Target, a cyanovirin-N domain-containing protein from bacteria: MKRNCWLLICVCALLASSAFGQDKCSVRTTHARYGTTCQGFVSTGAGQPLAPFTLLGTCTGDASGFFTCQGTQSFGGFVVPAVDAGQSTVNPDCTGQITYNQGTPSELDINFLVLNDGKELRGMLQNSGSAVQCDLIRMDKDPN

Starting binder, a nanobody (VHH): EVQLVESGGGLVQAGGSLRLSCVASGINISNNLMAWYRQPPGNERDWVATIVGDIIFYADSVKGRFTVSRDNAKNTLYLQMNSLEPEDTATYYCWDQRYQIWGQGTLVTVSS

Co-folded model of the target and the binder:
């Protein structure tokens, strides 16, 4: 048996763990109020035509990573209220995920990046058949 | 009190038609994003159709057979179901996005 190959694998694994062990981002990094825009195209079912989509609102992330959002959204030019809430996770490598409105028809799954120490978030809708990107720009230093 | 109440379900033969109603009380549903869902026996709830303003989206399985409409004066959402098939057997639910509420459901049974 070639035991020397296992020592090299272990060293690589330790280096990777050290790189991910730095606590650069967490749910506290997104403890802020954000101006939020989204744009793209949404699907409401397989084989349906995509509708143009835009959103303008504000989102507040609390110290535990829970987000509450309110504003307006447009589906093909029809503007209705937008109210979304959900729990996020944020990894030390500054990637994150959020599920808004879990268990409802308004459920949205978003992967996002935490940029500039939480001053900017960039997200993309993960629902199949949709193409929506969101930008969140910090409006204040810290929400109370 | 705020609620949605579905009605119009029943037993119908394949090829038949039914019209479901969803009456809202305590809220105004005009122009809201609303949807119809159905839950077949022993299965998860499936999306049927969504209305937002004048735009309506349909699941492929019902497109061309089902029609959604809304009567703002009666505060009521409708689902007209034509050319019914046994696979359409389910409890049908309406949902309002603005208030995040479900109706109690109405059972539709389609016999072969």
């Amino acid at each position: 048996m070639k035991r020397n190959c296992w020592l090299l694998i272990c060293v690589c694994a330790l280096l990777a763990s050290s790189a991910f062990g730095q606590d650069k981002c967490s749910v506290r990094t997104t403890h802020a109020r954000y101006g939020t825009t989204c744009q793209g195209f949404v699907s409401t079912g397989a084989g349906q035509p995509l509708a143009p989509f835009t959103l303008l609102g504000t989102c507040t992330g609390d110290a535990s990573g829970f987000f509450t959002c309110q504003g307006t959204q447009s589906f093909g030019g029809f503007v209705v209220p937008a109210v979304d809430a959900g729990q996020s996770t944020v990894n030390p490598d500054c990637t994150g995920q959020i599920t808004y409105n879990q268990g409802t028809p308004s459920e949205l799954d978003i992967n996002f990046l935490v940029l500039n120490d939480g001053k900017e978030l960039r997200g993309m809708l993960q629902n199949s058949g949709s193409a929506v990107q969101c930008d969140l720009i910090r409006m204040d230093k810290d929400p109370n | 009190e705020v609620q949605l109440v579905e009605s119009g379900g029943g037993l119908v033969q394949a090829g038949g038609s039914l019209r479901l109603s969803c009456v809202a009380s305590g809220i105004n549903i005009s122009n809201n994003l609303m949807a119809w869902y159905r839950q077949p026996p022993g299965n998860e709830r499936d999306w049927v159709a969504t209305i937002v303003g004048d735009i309506i989206f349909y699941a492929d399985s019902v497109k061309g057979r089902f029609t959604v409409s809304r009567d703002n004066a009666k505060n009521t959402l409708y689902l007209q179901m034509n050319s019914l098939e046994p696979e359409d057997t389910a409890t049908y639910y309406c949902w309002d996005q603005r208030y995040q509420i479900w109706g109690q459901g109405t059972l539709v049974t389609v016999s072969s």

The target site combines strand residues, including Thr44, Gln73, Phe75, Phe78, Val80 and Asp84, with loops carrying Gln48, Asn101, Thr104, Pro105 and Ser106. Numbering is sequential along each chain and follows no antibody scheme.

All structures and outcomes here are computed, so experiments might tell a different story. Each step edits the template, meaning the best design so far, and is compared with it.

## Step 1: N32E

Q: The starting binder has no reliable placement on the target, so Asn32 in CDR1 has no assignable contacts. What does N32E do?

A: It is predicted to be beneficial and enters the template. The binder now takes a defined position, but Glu32 makes no consistent target contact, so its contacts do not explain the gain.

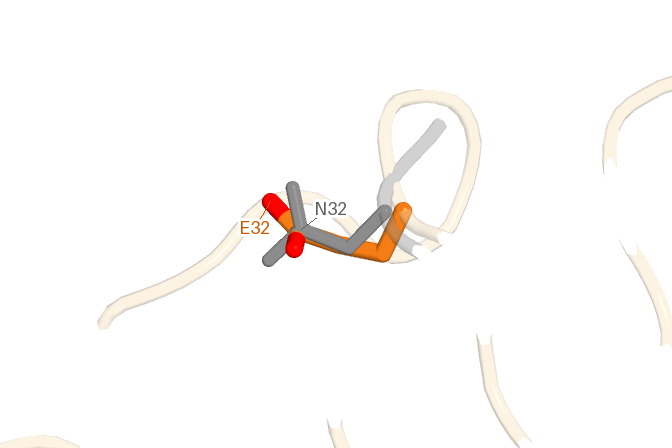
N32E, with the old side chain gray and the new one orange; target residues, blue in close-ups, are too distant to appear here. Throughout, dashed lines are the polar contacts of just the one model drawn; the description keeps to bonds found in a majority of the models.

## Step 2: F57L

Q: Phe57 in CDR2 lies against target Val42, Ser43, Thr44, Ala51 and Phe75. How does F57L fare?

A: The edit is predicted to be deleterious, and Phe57 stays. The binder can no longer be placed reliably. Leucine is also hydrophobic, but probably covers less of this surface than the flat ring and offers nothing in exchange.

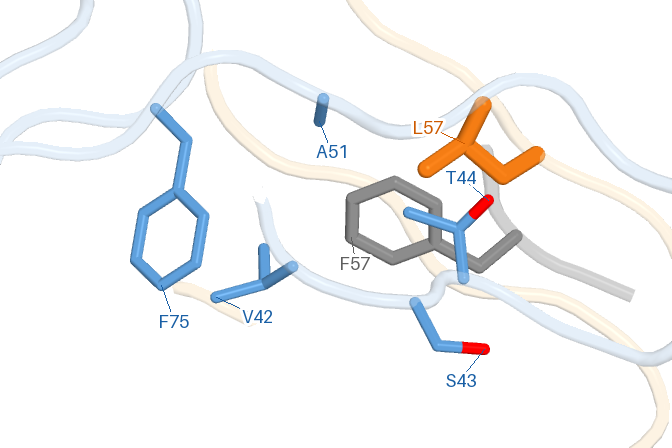
F57L beside target Val42, Ser43, Thr44, Ala51 and Phe75.

## Step 3: V52I

Q: Val52 in CDR2 rests on target Phe75 and Phe78. What follows when V52I adds a carbon?

A: The predicted effect is deleterious, so the template keeps valine. No dependable binding arrangement emerges. The fit against the aromatic rings may be too snug for a longer branch.

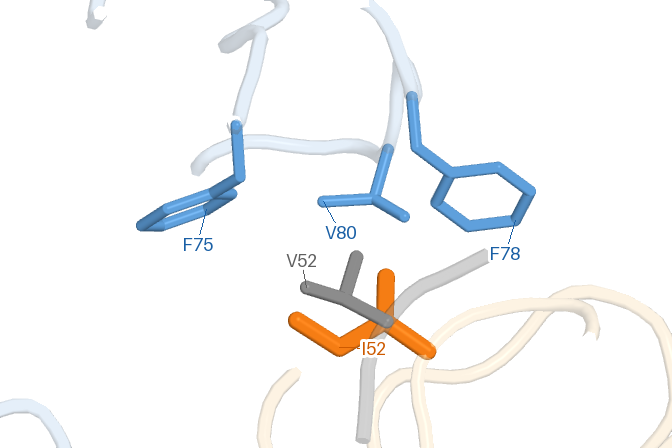
V52I with target Phe75, Phe78 and Val80.

## Step 4: L33H

Q: Leu33 in CDR1 contacts target Phe75. What happens when L33H puts an imidazole ring there?

A: This is predicted to be strongly deleterious and is discarded. The binder's placement becomes uncertain. Covering Phe75 with histidine likely takes its polar nitrogens out of water without giving them hydrogen-bond partners.

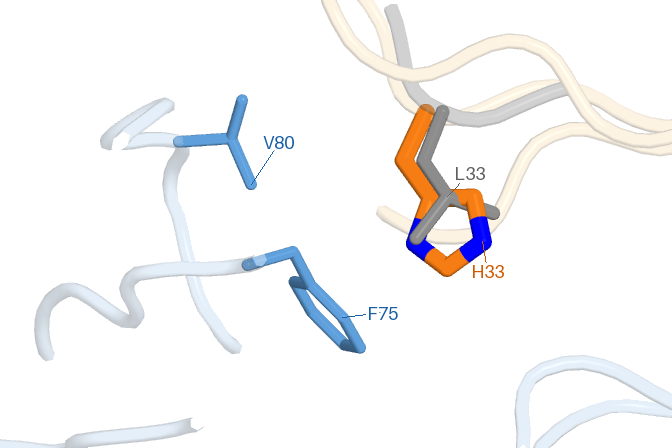
L33H near target Phe75 and Val80.

## Step 5: L33W

Q: L33W replaces the same leucine, which meets target Phe75, with an indole-bearing side chain. What is the effect?

A: It is predicted to be neutral, and Leu33 remains. Trp33 touches target Phe75 and Ser106, and the binder shifts. Binder Trp47 gains target Gly45, while binder Asp54 and Ile55 reach target Phe78. In exchange, binder Val52 leaves Phe78, and binder Phe57 leaves target Val42 and Ser43. A larger, mostly nonpolar residue seems tolerable, with gains and losses roughly cancelling.

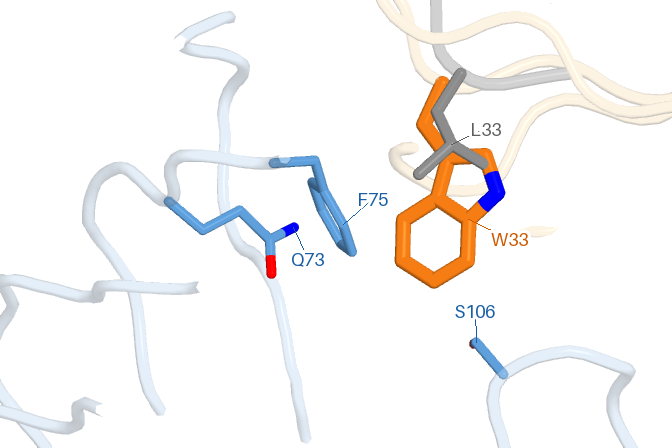
L33W with target Gln73, Phe75 and Ser106.

## Step 6: F57V

Q: Binder Phe57 spans target Val42 to Thr44, Ala51 and Phe75. How does F57V compare?

A: Valine is predicted to be strongly deleterious and is not kept. The complex has no trustworthy geometry. Shorter than leucine and equally unable to form side-chain hydrogen bonds, valine presumably gives up still more surface without compensation.

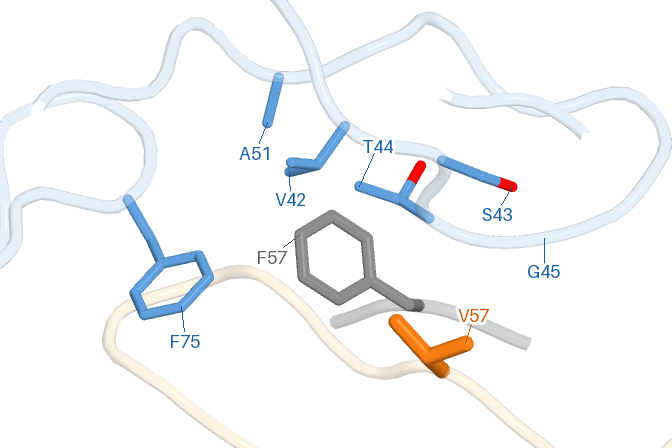
F57V beside target Val42, Ser43, Thr44, Gly45, Ala51 and Phe75.

## Step 7: L33Q and Q97G

Q: Binder Leu33 sits against target Phe75, and Gln97 in CDR3 hydrogen-bonds to the backbone of target Pro81. What do L33Q and Q97G do together?

A: The pair is predicted to be deleterious, and neither edit carries forward. The binder finds no clear position. Glutamine may be too polar for Phe75, while glycine removes a hydrogen-bonding side chain, but their effects cannot be separated.

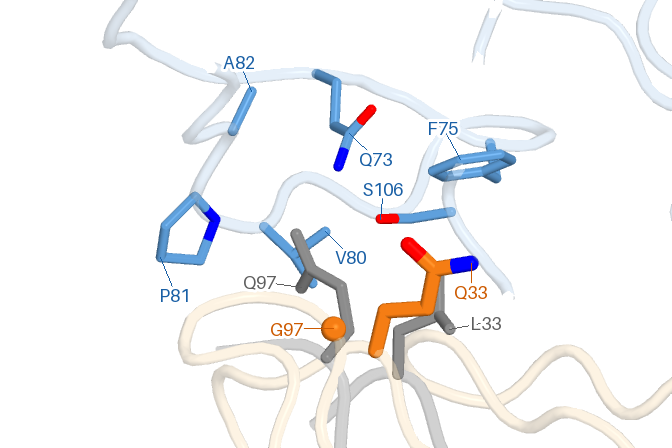
L33Q and Q97G with target Gln73, Phe75, Val80, Pro81, Ala82 and Ser106.

## Step 8: F57N

Q: F57N puts a small amide where the binder's ring meets target Val42, Ser43, Thr44, Ala51 and Phe75. What results?

A: The edit is predicted to be beneficial and joins the template. Asn57 hydrogen-bonds to target Thr44 and lies against target Gln48. As the binder shifts, its Trp47 meets target Gly45 and Gln48, its Thr50 bonds to the Thr44 backbone, and its Gln97 loses the bond to target Pro81.

Asparagine is close to leucine in size, so polarity is the likely difference. Giving up the ring apparently pays when the replacement can hydrogen-bond to this strand, which the leucine and valine side chains cannot.

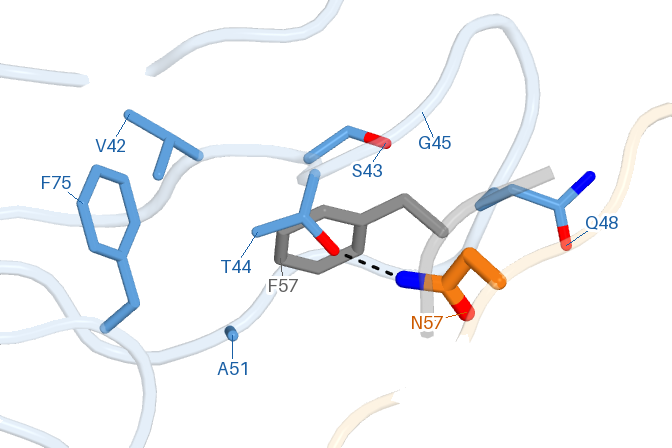
F57N among target residues including Thr44, Gly45, Gln48 and Phe75.

## Step 9: W95F

Q: Trp95 in CDR3 leans on target Pro105 and Ser106. What does the smaller ring of W95F do?

A: The prediction is neutral, and Trp95 stays. Phe95 retains only Pro105. The backbone of binder Gln97 gains a hydrogen bond to Ser106, while binder Gln100 loses its bonds to target Thor-loop residues Thr104 and Ser106. Either aromatic side chain seems able to cover the proline.

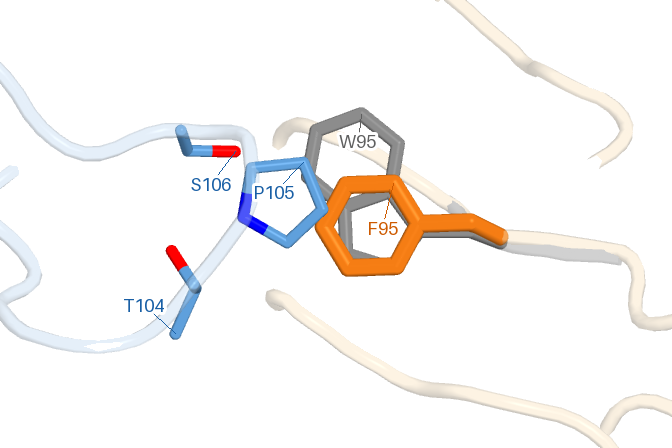
W95F with target Thr104, Pro105 and Ser106.

## Step 10: Q100K

Q: Gln100 in CDR3 touches target Asn101 and Thr104 and hydrogen-bonds to Thr104 and Ser106. How does Q100K fare?

A: Predicted to be beneficial, it enters the template. Lys100 hydrogen-bonds to the backbone of target Val83 and lies along target Asn101 and Ser106. Binder Trp95 trades contact with Ser106 for Thr104. Lysine's length probably lets it follow the loop while bringing its amino group to a strand carbonyl.

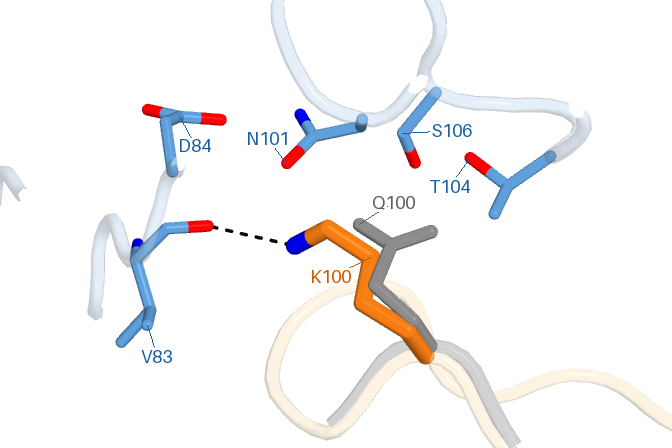
Q100K with target Val83, Asp84, Asn101, Thr104 and Ser106.

## Step 11: D54E

Q: In the current template, Asp54 in CDR2 contacts target Phe78. What comes of lengthening it with D54E?

A: The change is predicted to be neutral and is not adopted. Glu54 touches the same ring with the same charge, so the extra methylene appears to add little.

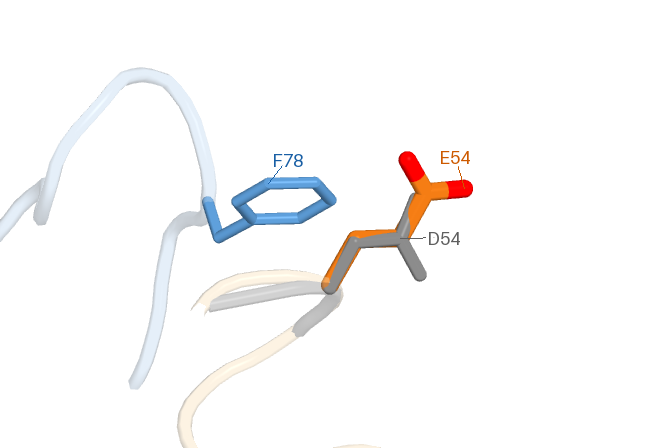
D54E beside target Phe78.

## Step 12: R98W

Q: Arg98 in CDR3 rests against target Pro81. What is the effect of R98W?

A: It is predicted to be strongly deleterious, and arginine stays. Trp98 touches target Pro81, Ala82 and Val83, but binder Gln97 loses the hydrogen bond it now makes to target Gln73. The rigid indole may disturb the neighbouring part of CDR3, at a cost its wider contact does not repay.

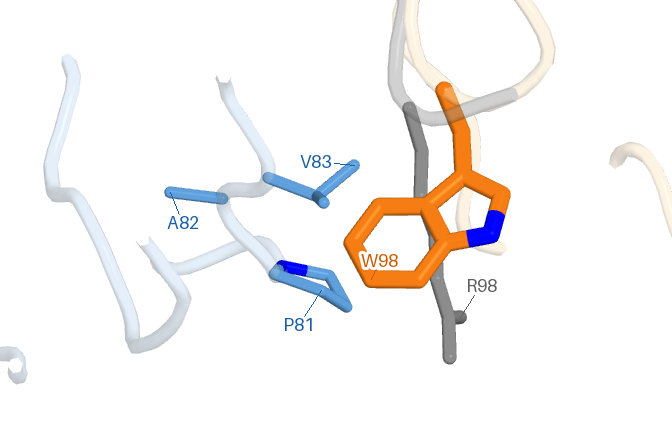
R98W with target Pro81, Ala82 and Val83.

## Step 13: D54Y

Q: D54Y places an aromatic ring where binder Asp54 meets target Phe78. What follows?

A: Tyrosine is predicted to be neutral, leaving the template unchanged. Tyr54 has no persistent target contact. Together with D54E, this suggests that the position contributes little.

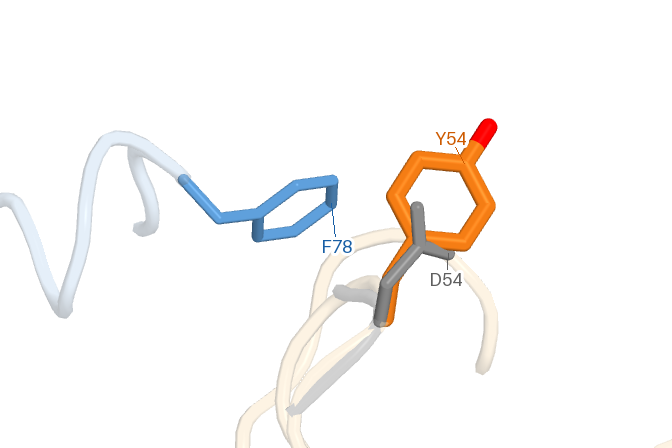
D54Y near target Phe78.

## Step 14: G53L

Q: Gly53 in CDR2 only grazes target Phe78. What happens when G53L gives it a side chain?

A: The predicted result is strongly deleterious, and glycine is retained. The binder loses its well-defined placement. Leucine may not fit, or the CDR2 turn may need backbone angles that favor glycine; the contacts do not settle the cause.

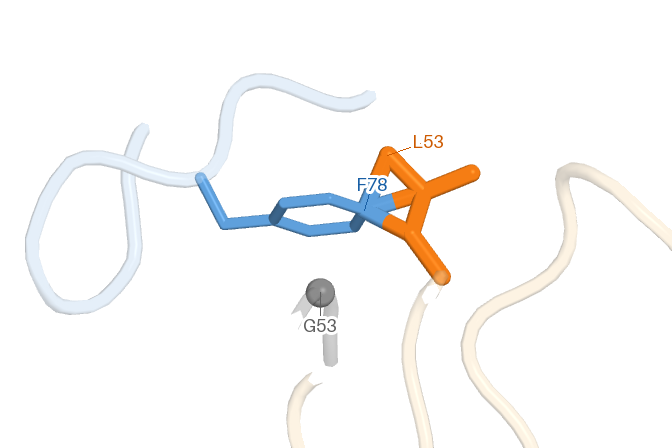
G53L beside target Phe78.

## Step 15: Y58I and Q97D

Q: The backbone of Tyr58 in CDR2 hydrogen-bonds to target Gln48, and binder Gln97 bonds to target Gln73. What do Y58I and Q97D do together?

A: The pair is predicted to be beneficial, and both are kept. Ile58 preserves the backbone bond, while Asp97 bonds to target Gln73 and Ser106. Elsewhere, binder Val52 reaches target Val80, binder Trp95 hydrogen-bonds to Ser106, and binder Lys100 forms a salt bridge with target Asp84. The short carboxylate may organize CDR3 by accepting hydrogen bonds, but neither edit is tested alone, so the gain belongs to the pair.

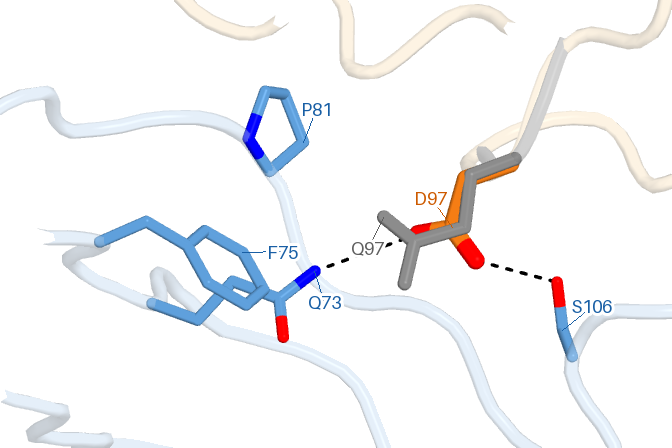
Q97D with target Gln73, Phe75, Pro81 and Ser106.

## The best design

The best design carries N32E, F57N, Y58I, Q97D and Q100K. It is predicted to be far better than the start, with a confidently modelled interface.

Final sequence: EVQLVESGGGLVQAGGSLRLSCVASGINISNELMAWYRQPPGNERDWVATIVGDIINIADSVKGRFTVSRDNAKNTLYLQMNSLEPEDTATYYCWDDRYKIWGQGTLVTVSS

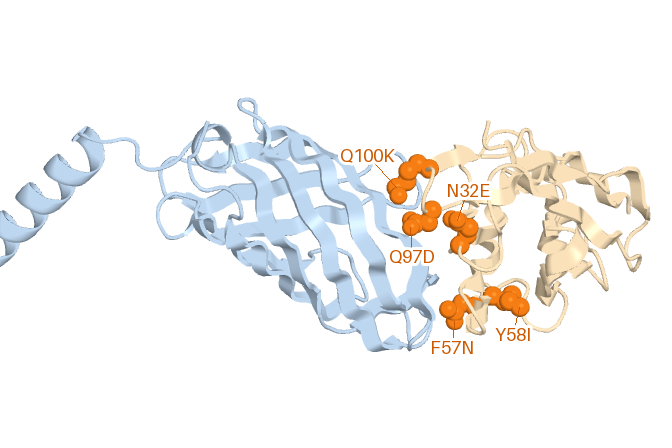
The final complex, with the target pale blue, the binder pale orange and side chains that differ from the start as orange spheres.

## What this target wants

The predictions favor nonpolar cover for target Phe75, Phe78 and Val80, supplied by binder Leu33, Val52 and Ile55. Position 33 also tolerates tryptophan, and position 54 accepts glutamate or tyrosine. Target Pro105 is met by the binder's aromatic Tyr37, Trp95 and Trp102, with phenylalanine acceptable at 95.

Around these patches, the predictions favor well-placed polar groups. Binder Thr50 and Asn57 bond to target Thr44, while binder Lys63 and the backbone at 58 bond to target Gln48, which binder Trp47 also touches. In CDR3, Asp97 links target Gln73 and Ser106, and Lys100 reaches target Val83 and Asp84. Binder Glu32 is favored without an evident partner.

On the binder, the predictions disfavor histidine at 33, isoleucine at 52, leucine at 53, leucine or valine at 57, and tryptophan at 98. Added bulk alone brings no predicted benefit in these steps, whereas polar side chains that reach a suitable partner can.